Student: The target is an ester cyclase from the Terrabacteria group: MPAEESKAVIRRFYELLKEYWRTGNVDLFDEVVSPSVVHHGPGLPSDMAGLKQVLPMFRAAFPDMRVTFEEMIAEGDVVADRITVHATHQGEMMGIPASGRRVRFTEIHIARVEGGKIVERWSEWDELGLLQQIGAIPSPAGSRS

The starting minibinder is: SLSLMSAFWELSQFAKNNSEEETRELLKRIKDYLREYLKEKGWSDEEIEEVLESFDEFVEYLLAKKRANQ

Here is the predicted structure of the unmutated complex.
């Protein structure tokens, strides 16, 4: 698949993510995510069913979430992107009660595209930074109080 | 693999469906894993113990919440 077509799939994925945050309709992702997708990310499910099950929790926890698109590069059917997430922790997340705190953290993703759909995705994000910002884990020792 | 965020989630889900004693046993196993994992990442003993204490506090929160709901 040409790199520009692969990139277009990822751009569409992020358009659908924005629409999902507005509507709550997880089935929007079926347009660009394979039902047999394999996801690799710390602390998240690896399959489509699991991902659709946890995504509403994140939406409820961060109802004002928005993404700043920083970079995207592609080679053939593989796309890498770097984004910044902005949100306010307004609902329960992973069992952690709402803190009311604003959060900002970065994510890097690699996706493989086949037949116009994401079939495999690798995700890395500043998990520790997120947990520290919402107060679930303390800041480093140099800032105890 | 177990991450810090997935550890919070696993404890949260487990506490809902299992006894207080079983939940504390899971917490002990998670803490043993995280201690070695964070040590291998180069965290100081003080930093590690602060993280593990946060998990202790979280489980106490979960158990108190469970009692309040039934």
């Amino acid at each position: 698949m040409p790199a520009e077509e692969s990139k277009a799939v990822i751009r569409r994925f992020y358009e659908l993510l924005k629409e999902y945050w507005r509507t709550g309709n997880v089935d929007l992702f079926d347009e660009v995510v394979s039902p047999s997708v394999v996801h690799h990310g710390p602390g998240l499910p690896s399959d489509m069913a699991g991902l659709k099950q946890v995504l509403p929790m994140f939406r409820a926890a961060f109802p004002d979430m928005r993404v700043t698109f920083e970079e995207m590069i592609a080679e053939g059917d593989v796309v890498a992107d770097r984004i910044t997430v902005h949100a306010t922790h307004q609902g329960e997340m992973m069992g952690i009660p709402a803190s009311g705190r604003r959060v900002r953290f970065t994510e890097i993703h690699i996706a493989r595209v086949e037949g116009g759909k994401i079939v495999e995705r690798w995700s890395e994000w500043d998990e520790l930074g997120l947990l520290q910002q919402i107060g679930a884990i303390p800041s480093p020792a140099g800032s105890r109080s | 693999s177990l991450s810090l965020m997935s550890a919070f989630w696993e404890l949260s889900q487990f506490a809902k469906n299992n006894s207080e004693e079983e939940t504390r046993e899971l917490l002990k196993r998670i803490k043993d894993y995280l201690r070695e994992y964070l040590k291998e990442k180069g965290w100081s003993d003080e930093e590690i113990e602060e993280v593990l204490e946060s998990f202790d506090e979280f489980v106490e929160y979960l158990l108190a919440k469970k009692r309040a709901n039934q």

Tutor: All structures and outcomes here are computed predictions, untested by experiment.

Student: Are the binder swaps p.Trp9Phe and p.Tyr61Trp favourable or unfavourable for binding?

Tutor: Unfavourable, by prediction. The smaller Phe9 keeps target Met94 and adds a backbone hydrogen bond there, but loses target Met57. Trp61 rests on target Pro97 as tyrosine does, while binder Leu4 loses target Ile137. The starting design remains the template, meaning the best so far.

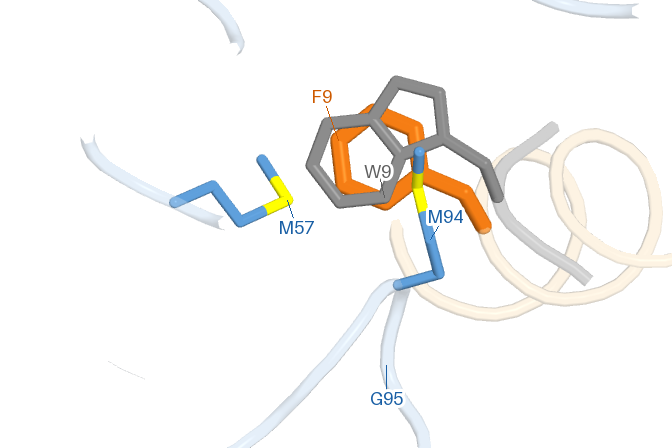
The swap p.Trp9Phe near target Met57 and Met94, with the old side chain gray, the new one orange and target residues blue. Dashes in these pictures mark polar contacts in a single prediction; the discussion ignores those that don't recur across predictions.

Student: What is the expected binding outcome of p.Ser54Asn with p.Leu62Ile?

Tutor: Probably greatly diminished binding. Ser54 only grazes the target, whereas Asn54 hydrogen-bonds to target Ala136's backbone and meets Pro138. Position 62 still skims target Gly95, and binder Ser6 loses target Gly43. These contacts hardly explain so large a drop.

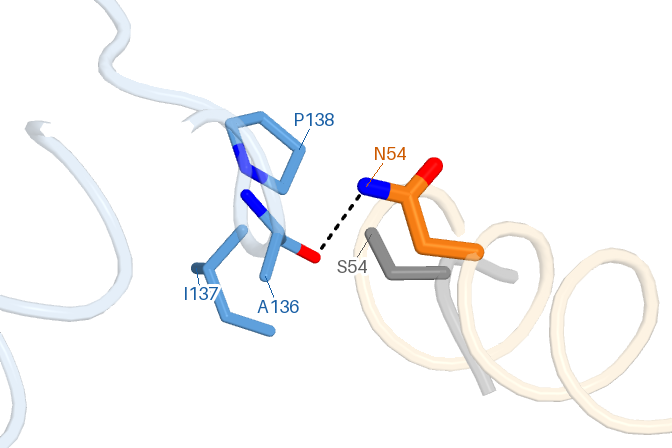
The swap p.Ser54Asn beside target Ala136, Ile137 and Pro138.

Student: What do p.Ser3Gln and p.Glu50Tyr mean for target engagement?

Tutor: Much weaker predicted engagement, with no reliable placement of the binder. In the template, Ser3 touches target Pro42 and hydrogen-bonds to Glu127, while binder Glu50 scarcely reaches the target. Glutamine may be too long for serine's role, though either swap could be responsible.

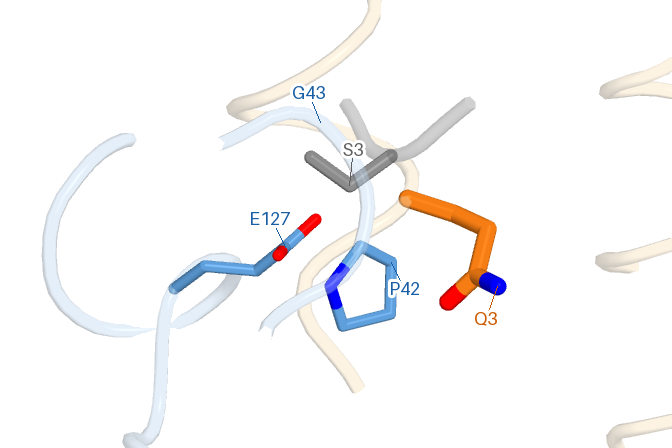
The swap p.Ser3Gln with target Pro42, Gly43 and Glu127.

Student: Do p.Ser3Asn, p.Met5Ala and p.Phe8Tyr reduce the binder's affinity?

Tutor: Yes, predicted affinity falls sharply, and the binding position becomes uncertain. Met5 lies against target Phe58, Met93, Met94, Trp125 and Glu127, and binder Phe8 against target Ile96, Leu131, Ala136 and Ile137. Shrinking one and adding a hydroxyl to the other plausibly spoils this mostly hydrophobic packing.

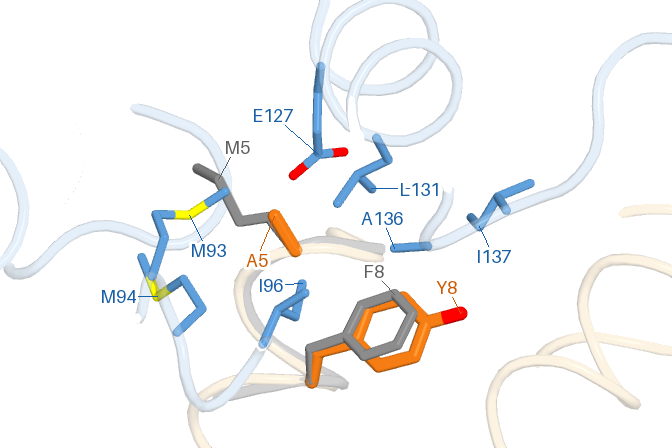
The swaps p.Met5Ala and p.Phe8Tyr, laid onto the template's pose, near target Met94, Ile96 and Leu131.

Student: Hypothetically, would p.Leu2Phe with p.Met5Leu make binding worse or better?

Tutor: Better, the prediction says, so both enter the template. Neither residue at position 2 holds a steady contact. Leu5 keeps target Met94, Trp125 and Glu127, including its backbone hydrogen bond to Glu127, but here loses target Phe58 and Met93. Leucine is less flexible than methionine and may settle more readily, though neither swap is isolated.

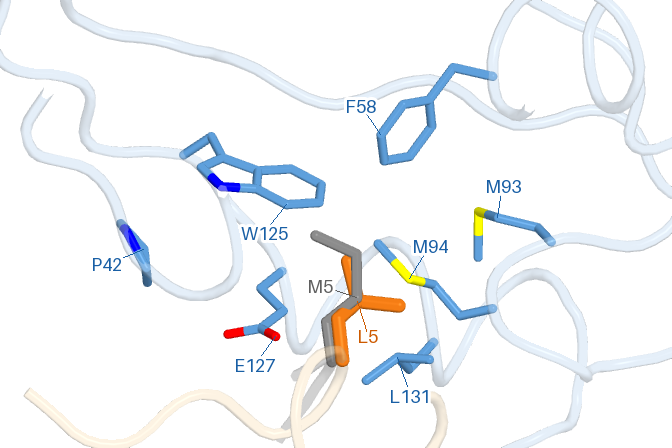
The swap p.Met5Leu among target Met94, Trp125 and Glu127.

Student: Is p.Trp9Leu with p.Tyr61Val favourable or unfavourable?

Tutor: Strongly unfavourable for modelled binding. Leu9 retains target Met94 but not Met57, and binder Val61 lets go of target Pro97. An aromatic ring stacks well on proline, which short, branched valine probably cannot imitate.

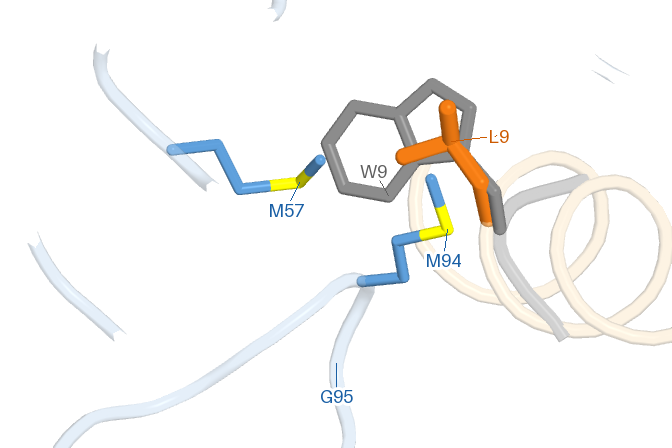
The swap p.Trp9Leu beside target Met57 and Met94.

Student: What should I expect from p.Trp9Gly, p.Tyr37Glu and p.Val51Ile?

Tutor: Improved binding is expected, and all three join the template. Gly9 gives up target Met57 and only brushes Met94, so tryptophan's bulk appears dispensable. Position 37 has no steady contact before or after. Ile51, like valine, leans on target Ile137, perhaps more snugly. The contacts don't reveal which swap helps.

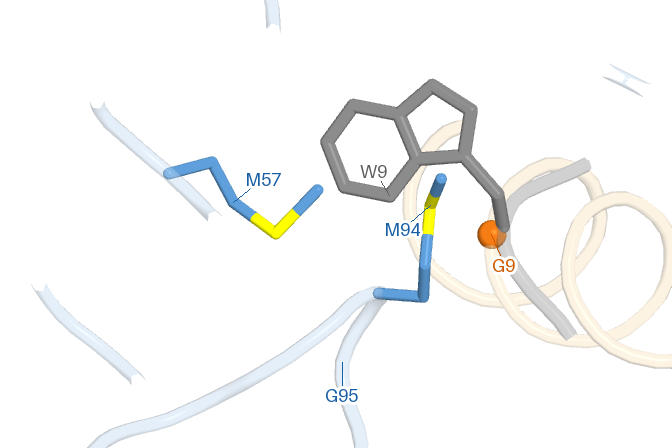
The swap p.Trp9Gly near target Met57 and Met94.

Student: Predict the consequence of p.Leu4Arg, p.Gly9Met and p.Leu62Gln for engagement.

Tutor: Far weaker engagement is predicted, without a trustworthy pose. Gly9 and Leu62 make only glancing contacts, but Leu4 presses on target Leu131 and hydrogen-bonds through its backbone to target Glu127. Charged arginine may suit that greasy spot poorly.

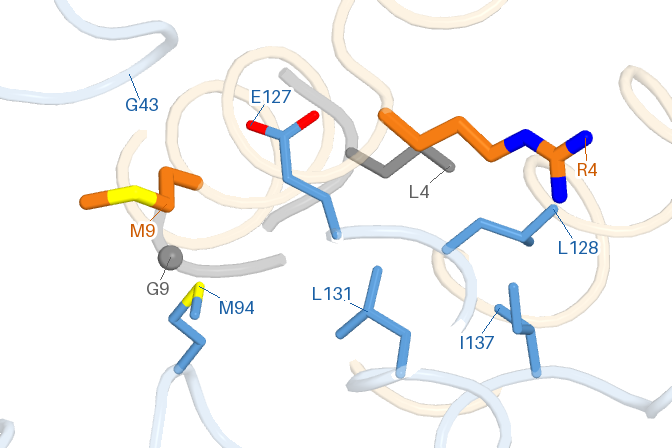
The swaps p.Leu4Arg and p.Gly9Met with target Met94, Glu127 and Leu131.

Student: Do p.Ser6Ala and p.Ala7Leu lower affinity?

Tutor: No, computed affinity stays about the same, and the template is unchanged. Ala6 settles against target Gly43, which serine only grazes, and position 7 still has no steady contact. Binder Phe8 loses target Ala136, perhaps offsetting any gain.

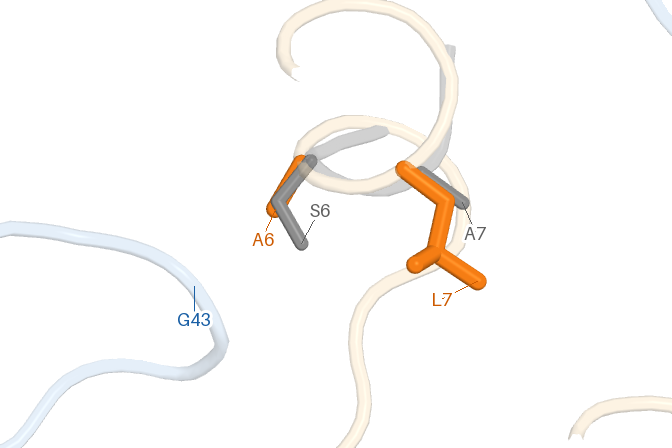
The swaps p.Ser6Ala and p.Ala7Leu with target Gly43.

Student: Would p.Ser54Asn with p.Tyr61Gln make a worse or better binder?

Tutor: Much worse, as modelled. Asn54 keeps serine's contact with target Ile137, adding Pro138 and a hydrogen bond to Ala136's backbone. Binder Gln61 loses target Pro97. Both designs with Asn54 fare badly, but the missing ring is also a suspect.

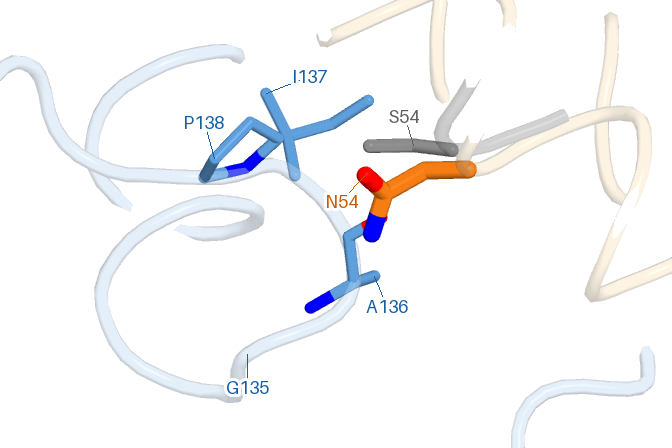
The swap p.Ser54Asn near target Ala136, Ile137 and Pro138.

Student: Are p.Leu4Lys and p.Ser54Ala favourable or unfavourable together?

Tutor: Very unfavourable for predicted binding. Lys4 keeps the backbone hydrogen bond to target Glu127 but loses Leu131. Binder Ala54 still meets target Ile137, and binder Gly9 gains a backbone bond with target Met94. The lost hydrophobic contact seems the likeliest cause.

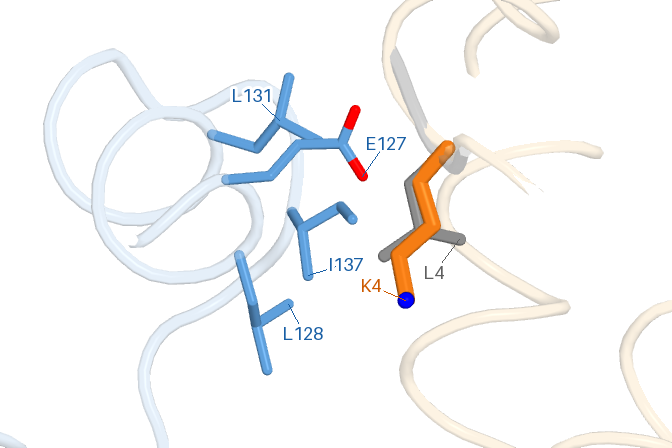
The swap p.Leu4Lys beside target Glu127 and Leu131.

Student: What outcome is expected from p.Phe8Met with p.Gly9Glu?

Tutor: Greatly diminished binding is expected, and the binder cannot be placed reliably. Methionine may fill the space between target Ile96, Leu131 and Ile137 less well than Phe8's ring, while glutamate could bring an unwelcome charge near target Met94.

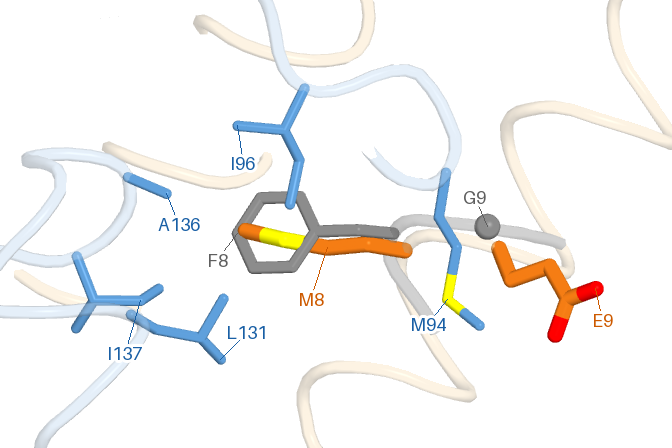
The swaps p.Phe8Met and p.Gly9Glu with target Met94, Ile96 and Ile137.

Student: How would p.Leu4Met, p.Phe8Tyr and p.Gly9Leu affect engagement?

Tutor: Modelled engagement is much weaker, with a pose too uncertain to read. Leu4 and Phe8 both bear on target Leu131 in the template, so changing them together may unsettle that patch. Leu9's share is unknown.

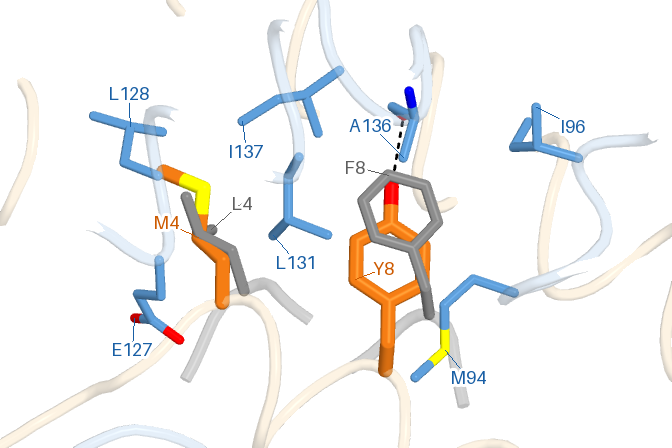
The swaps p.Phe8Tyr and p.Leu4Met near target Ile96, Leu131 and Ile137.

Student: Do p.Ser3Asp, p.Leu4Phe and p.Glu50Asp reduce affinity?

Tutor: Yes, predicted affinity drops steeply. Asp3 trades serine's hydrogen bond with target Glu127 for one to Gly43's backbone, and puts a negative charge near Glu127. Binder Phe4 covers target Leu128, Leu131 and Ile137 but loses the backbone bond to Glu127. Binder Asp50 and Ile51 pick up target Pro138. Repulsion and lost hydrogen bonds probably outweigh the extra packing.

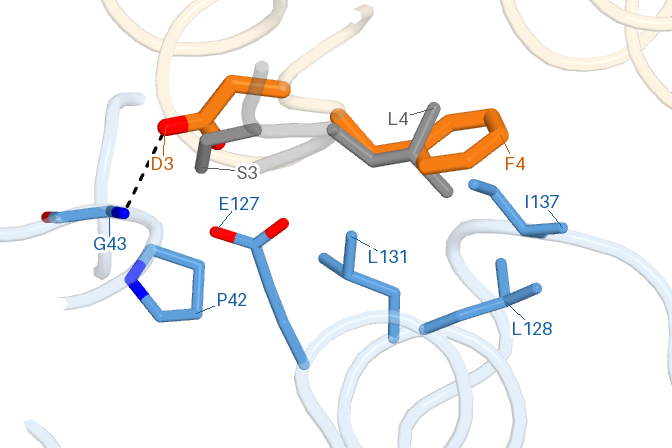
The swaps p.Leu4Phe and p.Ser3Asp around target Gly43, Glu127 and Leu131.

Student: Hypothetically, is binding worse or better with p.Phe2Leu and p.Phe58Met?

Tutor: Far worse, by prediction. Position 2 remains marginal. Binder Phe58 covers target Gly95 and Ile96, whereas methionine keeps only Gly95. Despite new contacts with target Met94 and Pro138, binder Leu4 loses target Leu131, and binder Leu5 loses target Phe58 and Met93, which it reaches in the current template. The ring may help seat the binder's first helix.

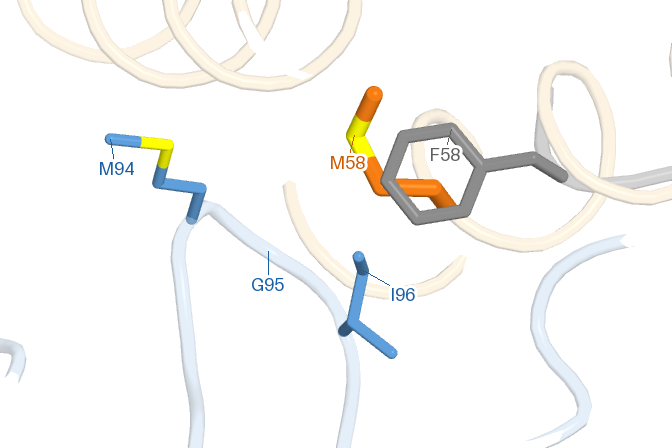
The binder swap p.Phe58Met beside target Gly95 and Ile96.

Student: Are p.Phe2Val, p.Trp43Leu and p.Ser54Gln favourable or unfavourable?

Tutor: Unfavourable for computed binding. Val2 loses a faint touch on target Pro42, and binder Gln54 adds target Pro138 to Ile137. Binder Leu43 lacks tryptophan's contact with target Leu128, suggesting that this loop position needs a long reach.

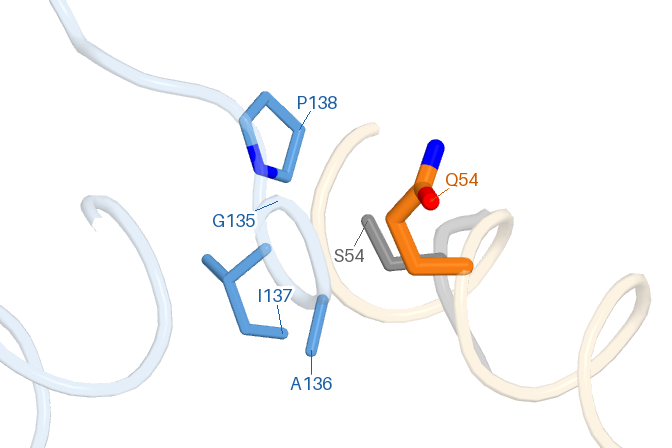
The swap p.Ser54Gln near target Ile137 and Pro138.

Student: What binding outcome is expected for p.Leu5His with p.Leu62Gln?

Tutor: Predicted binding is greatly diminished. His5 adds hydrogen bonds to target Glu127 and Gly43's backbone but loses target Phe58 and Met93. Binder Gln62 bonds to the backbone of target Gly95, which leucine only skims. Polar groups must shed water to make such bonds, which may leave too little gain to replace hydrophobic packing.

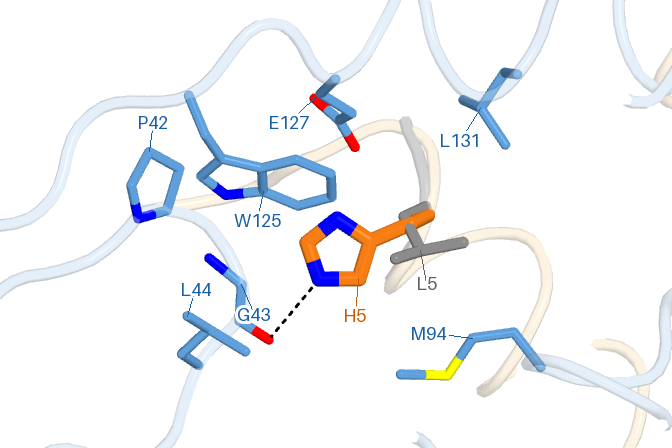
The swap p.Leu5His among target Gly43, Met94, Trp125 and Glu127.

Student: Predict the effect of p.Leu4Met, p.Phe8Tyr and p.Tyr61Ser on engagement.

Tutor: Much weaker engagement is expected. Met4 keeps leucine's contacts and adds target Leu128, but binder Tyr8 loses target Ile137 and binder Ser61 loses target Pro97. Either loss could matter. Every design with Tyr8 fares badly, though always alongside other swaps.

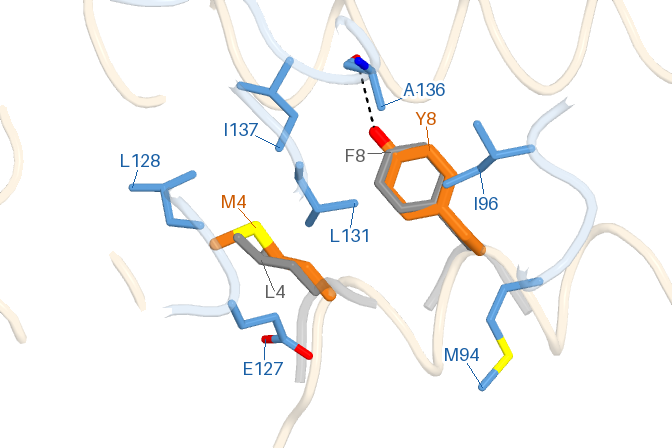
The swaps p.Phe8Tyr and p.Leu4Met beside target Leu128, Leu131 and Ile137.

Student: Which design is best overall?

Tutor: The template carrying p.Leu2Phe, p.Met5Leu, p.Trp9Gly, p.Tyr37Glu and p.Val51Ile. It is predicted to bind better than the start, with a confidently modelled interface.

Its sequence is: SFSLLSAFGELSQFAKNNSEEETRELLKRIKDYLREELKEKGWSDEEIEEILESFDEFVEYLLAKKRANQ

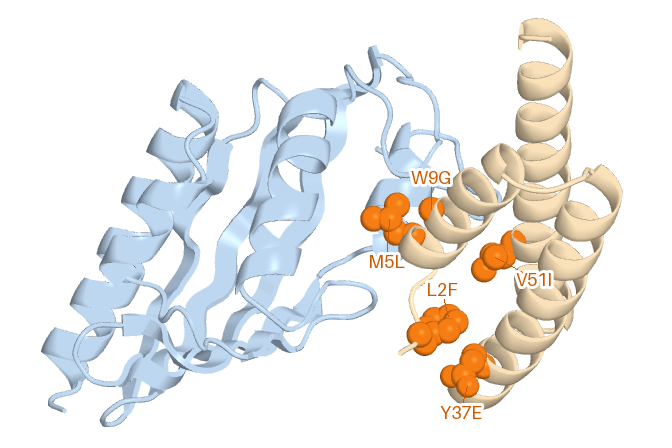
The whole final complex, with the target pale blue, the binder pale orange and side chains that differ from the start as orange spheres.

Student: What does this target want from a binder?

Tutor: The predictions favour a hydrophobic face on the first helix: Leu4 against target Leu131, Leu5 against target Phe58, Met93, Met94 and Trp125, and Phe8 among target Ile96, Leu131, Ala136 and Ile137. Target Glu127 takes hydrogen bonds from the binder's small, neutral Ser3 and the backbone at positions 4 and 5.

Around that core, they favour binder aromatics: Trp43 on target Leu128, Phe58 on target Gly95 and Ile96, and Tyr61 on target Pro97. Binder Ile51 and Ser54 meet target Ile137, and binder Lys65, never varied, forms a salt bridge with target Glu92. Position 9 can do without bulk.

They disfavour negative charge beside target Glu127, polar or charged side chains at binder positions 4, 5 and 8, loss of those aromatic rings, and trading packing for hydrogen bonds. Since every design combines swaps, each single-position preference remains an inference.